User: The target is a VapC family toxin from a type II toxin-antitoxin system of Eubacterium.

Target sequence: MTILFDANAVLRFILNDNEEMANEVEEILQKETVSLSIEVLAEIVYVLEKVYSVSREDISEGLLYFIKNENIQLTVPDIAETALSTFATKKLDFVDCVLFAYHSNLHYEVFTFDKKLQRLLKNV

Starting nanobody, numbered sequentially along the chain: QVQLVESGGGLVQAGGSLRLSCTASGYRTIRVDMAWYRQAPGKERELVAAIDYDGSTDYADSVKGRFTISRDNTKNTVSLQMDSLKPEDTAVYYCNAEEYSYVGPNSKDFWGQGTQVTVSS

Backbone model:
């Protein structure tokens, strides 16, 4: 059976700030394949940065380790990995890092008015 | 459900060696710091040696040069090699693990049941 996690479920588990909720999430991860959408990942990144004031580097490192769990399925795992790595080092919103990842990995042409993103796309 | 299982304690004569082992299971993250503590009768529990998840080590002054902490992440095992043992090293030795969350500052401590080390004259 495949289960979709929402952002709060993942946040409770990766922050480990509520023992009961984290245990419930862990039990599902041990028994089931869990799907994580890029939209939910983006919400997680936003909340970690803007609400919890976690650094971009720590967000990237923690989430990259988290998604290595074999029971977690991303529809676009290579995109997620590249976007998280880009987020750690570039001053771009995470969604823009996802756009960059599509360009870099899958050769999409990206149309944007953002000059920072334009510059990054040009150097690929 | 983190579980820590210690082994390797026992009776040894002064100048001898022992190797303590602690096998850990049930971690959620790879961010786990491990340590050995000891407690002699009538004394407070004290740090003996620590090793963090990236391999950095720290030792109590009383054991530097005689004890070596090491870890094998493939077996989730931490070991304490104790050489040149002295009667003053007699204590119950406890394995400790501190597991950090994937993100943020939260952590949890876990303790083994302890293993007796007795060093006779």
């Amino acid at each position: 059976m495949t289960i979709l996690f929402d952002a709060n479920a993942v946040l409770r588990f990766i922050l480990n700030d509520n023992e009961e909720m984290a245990n419930e999430v862990e039990e599902i991860l041990q028994k089931e394949t869990v799907s994580l959408s890029i939209e939910v990942l983006a919400e997680i990144v936003y909340v970690l940065e803007k609400v919890y004031s976690v650094s971009r580097e720590d967000i990237s490192e923690g989430l990259l380790y988290f998604i290595k769990n074999e029971n977690i399925q991303l529809t676009v795992p290579d995109i997620a990995e590249t976007a998280l790595s880009t987020f750690a080092t570039k001053k771009l919103d995470f969604v823009d890092c996802v756009l960059f990842a599509y360009h870099s990995n899958l050769h999409y042409e990206v149309f944007t008015f953002d000059k920072k993103l334009q510059r990054l796309l040009k150097n690929v | 459900q983190v579980q820590l299982v210690e082994s390797g304690g026992g009776l040894v004569q002064a100048g001898g060696s022992l190797r303590l082992s602690c096998t850990a299971s049930g971690y959620r993250t790879i961010r786990v710091d491990m340590a050995w503590y000891r407690q002699a009768p009538g004394k407070e529990r004290e740090l003996v040696a620590a090793i963090d998840y990236d391999g950095s080590t720290d030792y109590a002054d009383s054991v530097k040069g005689r004890f070596t902490i090491s870890r094998d992440n493939t077996k989730n095992t931490v070991s304490l090699q104790m050489d040149s043992l002295k009667p003053e090293d007699t204590a119950v030795y406890y394995c400790n693990a501190e597991e950090y969350s994937y993100v943020g500052p939260n952590s949890k401590d876990f303790w083994g049941q302890g293993t007796q080390v007795t060093v006779s004259s």

Expert: All structures and outcomes here are computed predictions, not measurements.

User: Would you expect K108A to loosen this binder's hold on the target?

Expert: Yes, the predicted hold loosens. The mutation removes a positive charge from the binder's CDR3. Neither version has a reliably modelled position on the target, so contacts cannot explain the loss. The starting sequence remains the working design.

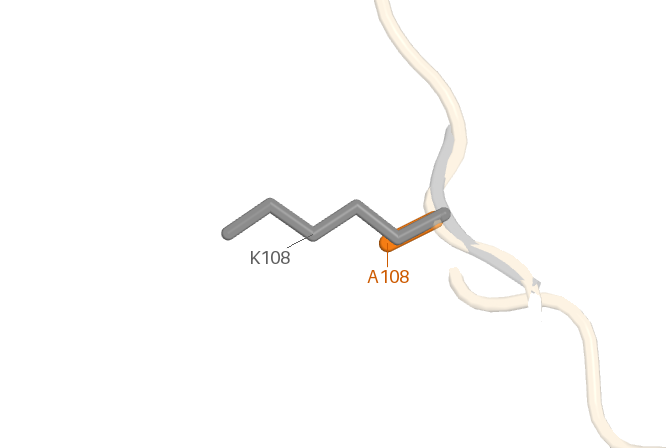
K108A, with the old binder overlaid on the new pose, the old side chain gray and the new one orange; target residues, blue in close-ups, are too distant to appear. The close-ups each come from a single predicted structure, whose polar contacts are dashed; a bond that most other predictions lack is treated as absent in the text.

User: Can you tell me whether I30L with V103A improves or worsens binding?

Expert: The pair worsens predicted binding. It reshapes a hydrophobic side chain in CDR1 and shortens another in CDR3. With the binder's placement still uncertain, the cause is unclear, and neither mutation is kept.

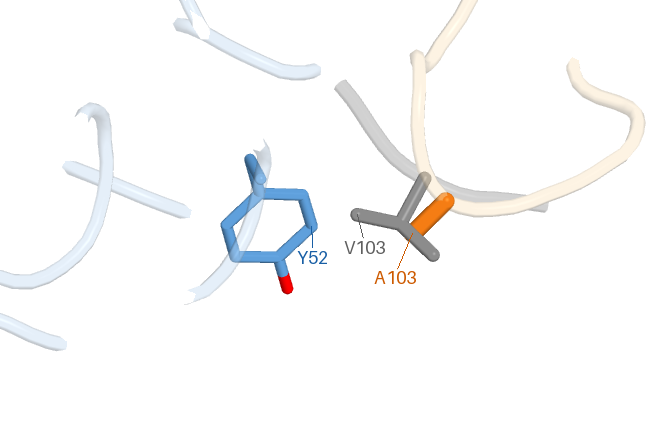
V103A near target Tyr52, with the old binder overlaid on the new pose.

User: Assess whether the G26F variant is likely to gain or lose affinity.

Expert: It is predicted to lose affinity. A flexible CDR1 glycine becomes a bulky aromatic residue, which might restrict the loop, but there are no dependable contacts to consult. The binder keeps Gly26.

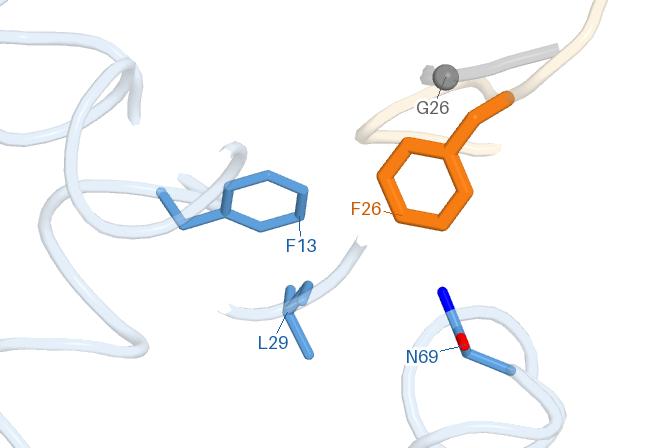
G26F with target Phe13, Leu29 and Asn69, the old binder overlaid on the new pose.

User: Would you expect S101I to weaken the hold?

Expert: Yes, the modelled hold weakens. A small polar CDR3 residue becomes branched and hydrophobic. The complex remains too uncertain to show why that hurts, and the working design is unchanged.

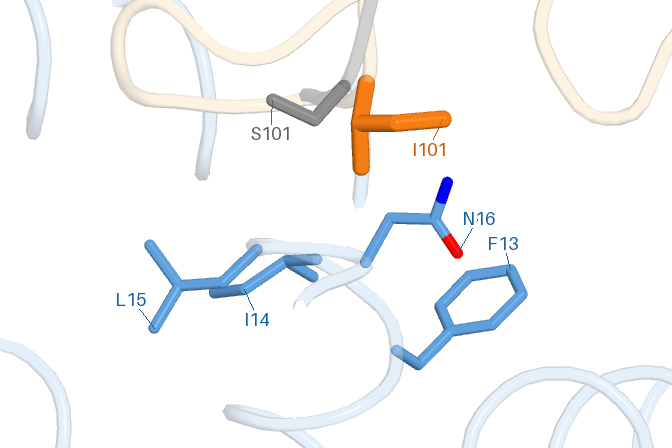
S101I with target Phe13, Ile14, Leu15 and Asn16.

User: Does P105I improve or worsen binding?

Expert: It improves predicted binding. The nanobody now takes a well-defined position, with Ile105 in CDR3 resting against target Leu15, Tyr52 and Val54. Isoleucine plausibly suits this hydrophobic patch, and removing proline may also free the backbone to fit it. P105I joins the working design.

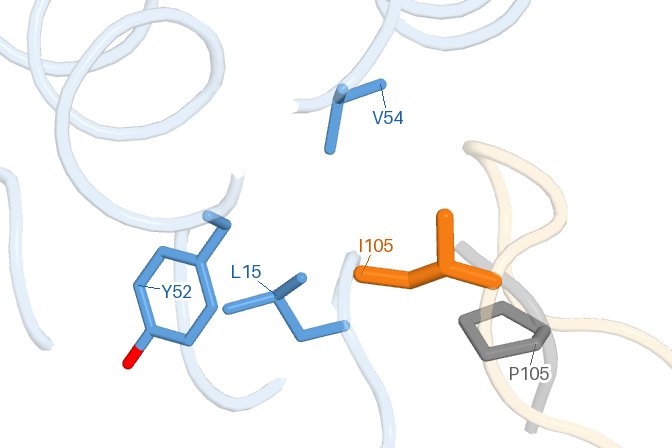
P105I with target Leu15, Tyr52 and Val54.

User: Is K108R likely to gain or lose affinity?

Expert: Likely neither; computed affinity is about the same. In CDR3, Lys108 forms a salt bridge with target Glu19, whereas arginine lies against target Asn16. That particular bridge therefore seems replaceable, at least when the positive charge remains. The working design keeps lysine.

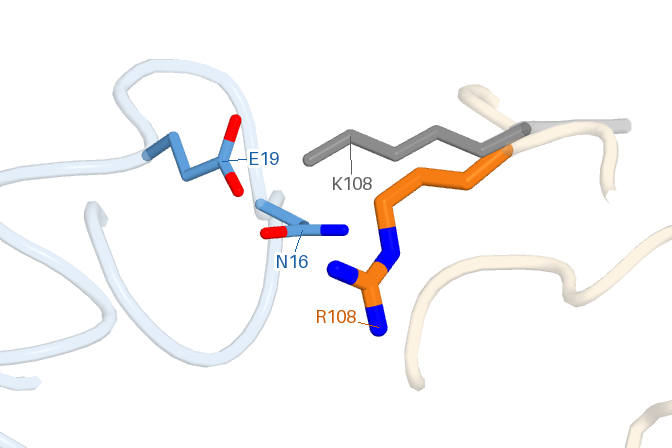
K108R with target Asn16 and Glu19.

User: Would you expect Y102S to loosen the hold?

Expert: Yes, the predicted hold is far looser. Tyr102 in CDR3 nestles among target Phe13, Ile14, Gly62, Tyr65 and Phe66, all in helices, and its backbone hydrogen-bonds to that of Ile14. With serine, the binder has no reliable placement, probably because so small a side chain leaves this hydrophobic surface unfilled. Tyrosine stays.

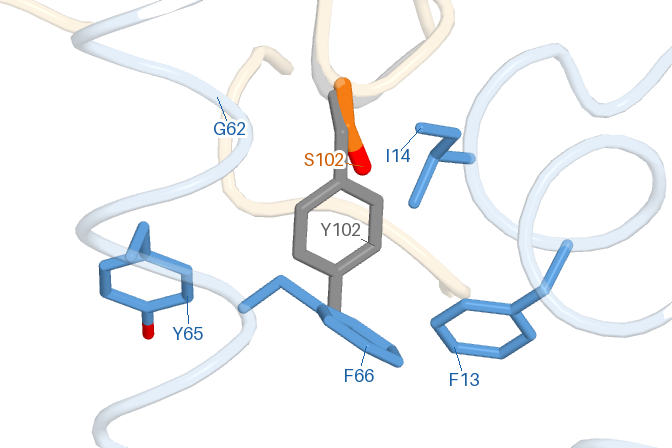
Y102S with target Phe13, Ile14, Gly62, Tyr65 and Phe66.

User: Can you tell me whether Y102P helps or harms binding?

Expert: It harms predicted binding, and the docking becomes uncertain. Proline lacks the tyrosine ring's reach across the target helices. It also constrains the backbone and has no amide hydrogen, which could disturb the pairing with target Ile14. The mutation is dropped.

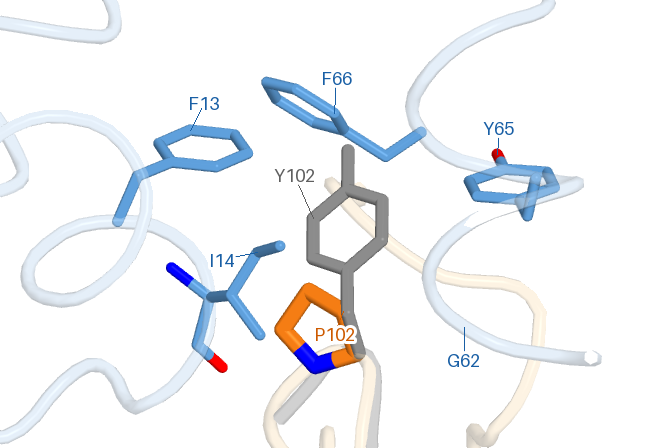
Y102P with target Phe13, Ile14, Gly62, Tyr65 and Phe66.

User: Assess whether Y102N is likely to gain or lose affinity.

Expert: A loss is predicted, and no clear binding arrangement survives. Asparagine can form hydrogen bonds, but its short polar side chain is presumably a poor substitute for a ring among the target's aromatic residues. The binder retains Tyr102.

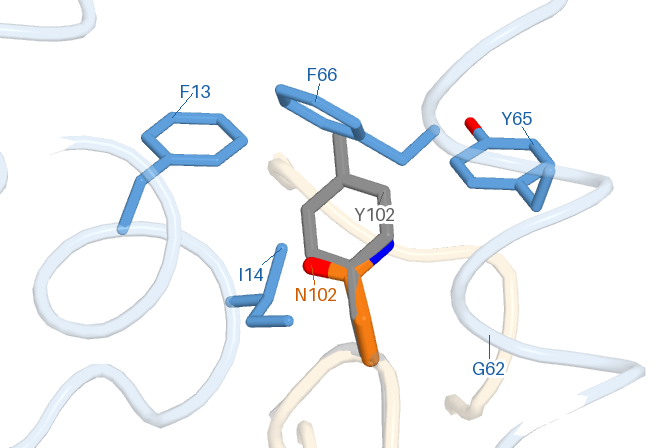
Y102N with target Phe13, Ile14, Gly62, Tyr65 and Phe66.

User: Would you expect I30L with N106Y to loosen the hold?

Expert: Yes, it loosens in the prediction. Beforehand, Ile30 in CDR1 touches target Tyr65, and Asn106 in CDR3 hydrogen-bonds to the backbone of target Leu15. Afterwards, the binder cannot be placed with confidence. A bulky tyrosine may disrupt that bond, but this step does not separate the mutations. Both are dropped.

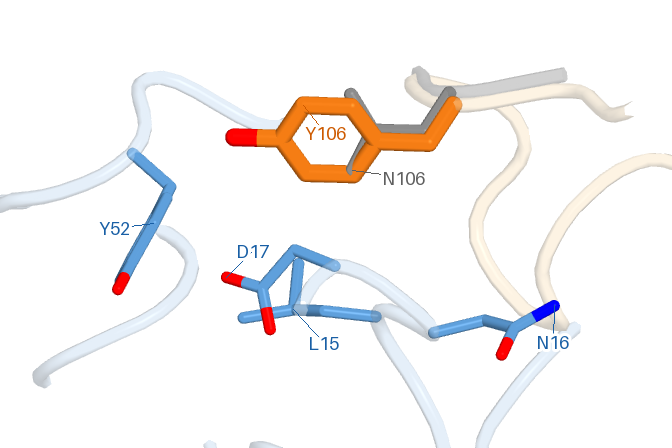
N106Y with target Leu15, Asn16, Asp17 and Tyr52.

User: Does Y53F with Y102R improve or worsen binding?

Expert: It worsens modelled binding and leaves the interface unresolved. Tyr53 in CDR2 only grazes target Glu61 before losing its hydroxyl, while arginine brings a charge to the hydrophobic site of binder Tyr102. The other substitutions at 102 make Y102R the likelier cause, though Y53F may contribute. Neither carries forward.

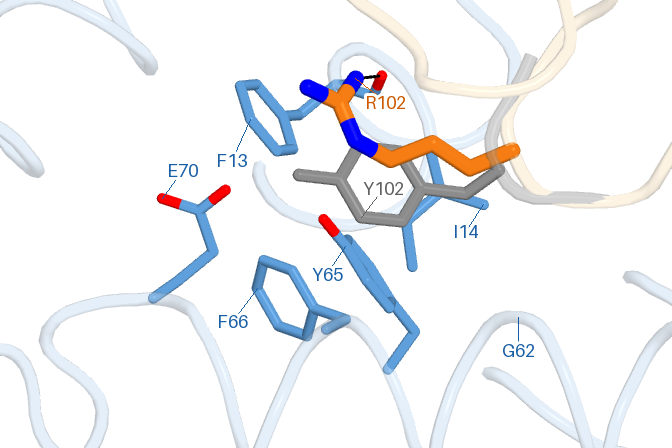
Y102R with target Phe13, Ile14, Gly62, Tyr65, Phe66 and Glu70.

User: Is Y53H with S101I likely to gain or lose affinity?

Expert: It is predicted to lose a great deal. Histidine replaces the tyrosine that brushes target Glu61, isoleucine replaces a serine lying against target Leu15, and the binder loses its defined position. S101I also fares worse alone in the starting sequence, so crowding beside binder Tyr102 is plausible, but its share here is unknown. Both are discarded.

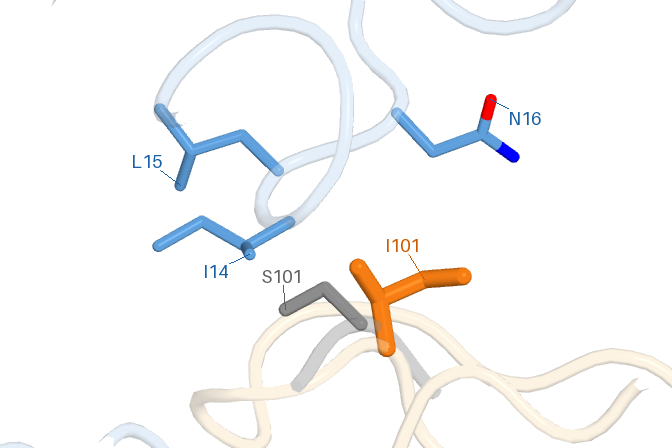
S101I with target Ile14, Leu15 and Asn16.

User: Would you expect I30Y to loosen the hold?

Expert: No, the predicted hold becomes much tighter. Where isoleucine touches only target Tyr65, the new CDR1 tyrosine lies against Glu61, Gly62 and Tyr65 and hydrogen-bonds to Glu61. Its ring appears to cover the helix where glycine leaves room, while its hydroxyl offers a partner for the acid.

Contacts also appear elsewhere: binder Arg28 forms a salt bridge with target Glu19, and binder Val103 meets target Ile14. Some of the gain may thus come from better seating of both loops. I30Y joins P105I in the working design.

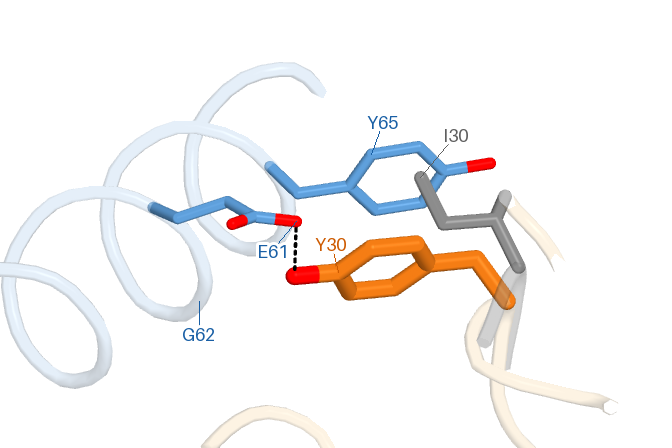
I30Y with target Glu61, Gly62 and Tyr65.

User: Can you tell me whether D52T with D54R improves or worsens binding?

Expert: The pair improves predicted binding. Neither CDR2 aspartate has a consistent target contact, nor does the new Thr52, but Arg54 forms a salt bridge with target Glu61. Removing negative charges and adding a positive one probably suits this acidic stretch. The step cannot divide the credit, and both mutations carry forward.

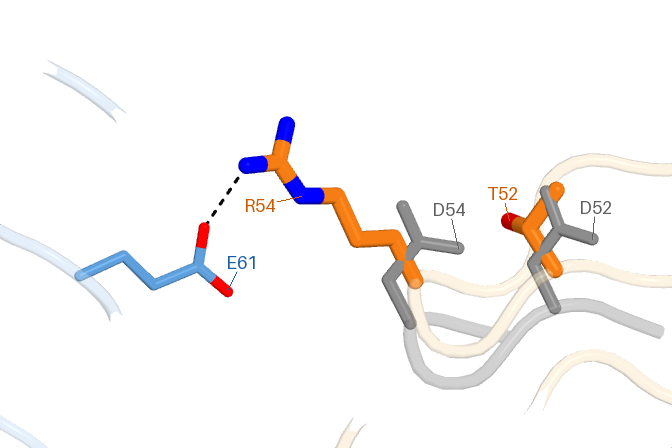
D54R and D52T with target Glu61.

User: Assess whether S101M with N106V is likely to gain or lose affinity.

Expert: A large loss is predicted, with no trustworthy placement remaining. Both original CDR3 residues engage target Leu15, Ser101 by packing and Asn106 by a hydrogen bond to its backbone. Methionine may crowd the site, and valine's side chain cannot form that bond. Either or both could be responsible, and neither is kept.

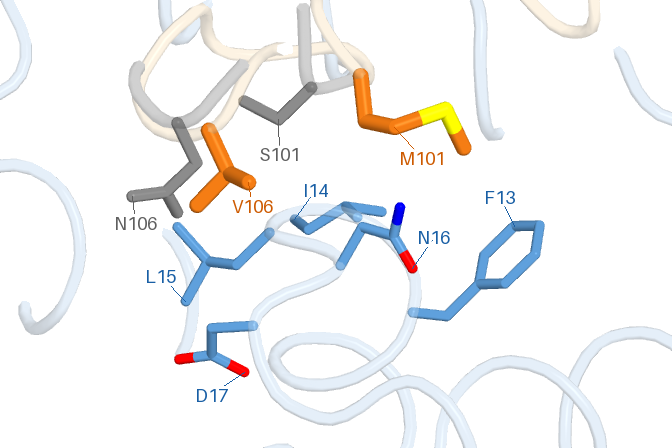
S101M and N106V with target Phe13, Ile14, Leu15, Asn16 and Asp17.

User: Which design is best overall?

Expert: The one carrying I30Y, D52T, D54R and P105I. It has a confidently modelled interface and is predicted to bind far better than the start.

Its sequence: QVQLVESGGGLVQAGGSLRLSCTASGYRTYRVDMAWYRQAPGKERELVAAITYRGSTDYADSVKGRFTISRDNTKNTVSLQMDSLKPEDTAVYYCNAEEYSYVGINSKDFWGQGTQVTVSS

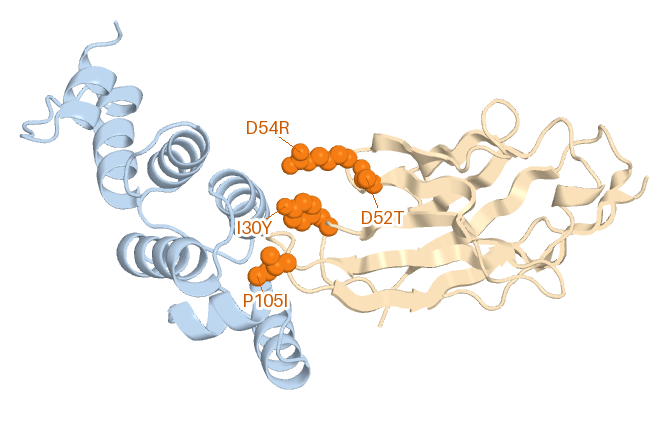
The final complex, with the target pale blue, the binder pale orange and side chains that differ from the start as orange spheres.

User: What does this target want from a binder?

Expert: The predictions favor hydrophobic contacts bordered by positive charges. In the binder, Tyr102 covers the patch around target Phe13 and Phe66, and Tyr30 combines ring packing with a hydrogen bond to target Glu61. Branched hydrophobic side chains suit the neighboring surface: binder Ile105 meets target Leu15, Tyr52 and Val54, while binder Val103 meets target Leu48, Val54 and Asp58.

Around these, binder Arg28 pairs with target Glu19 and Glu26, binder Arg31 with target Asp58 and Glu61, and binder Arg54 with target Glu61, though no step isolates these bridges. Lysine and arginine serve about equally at binder position 108.

The predictions disfavor replacing binder Tyr102 with a small polar residue or proline, and probably with arginine. They also favor keeping the binder's small Ser101 and polar Asn106 beside target Leu15 and avoiding more hydrophobic replacements there, although that evidence comes mostly from paired mutations.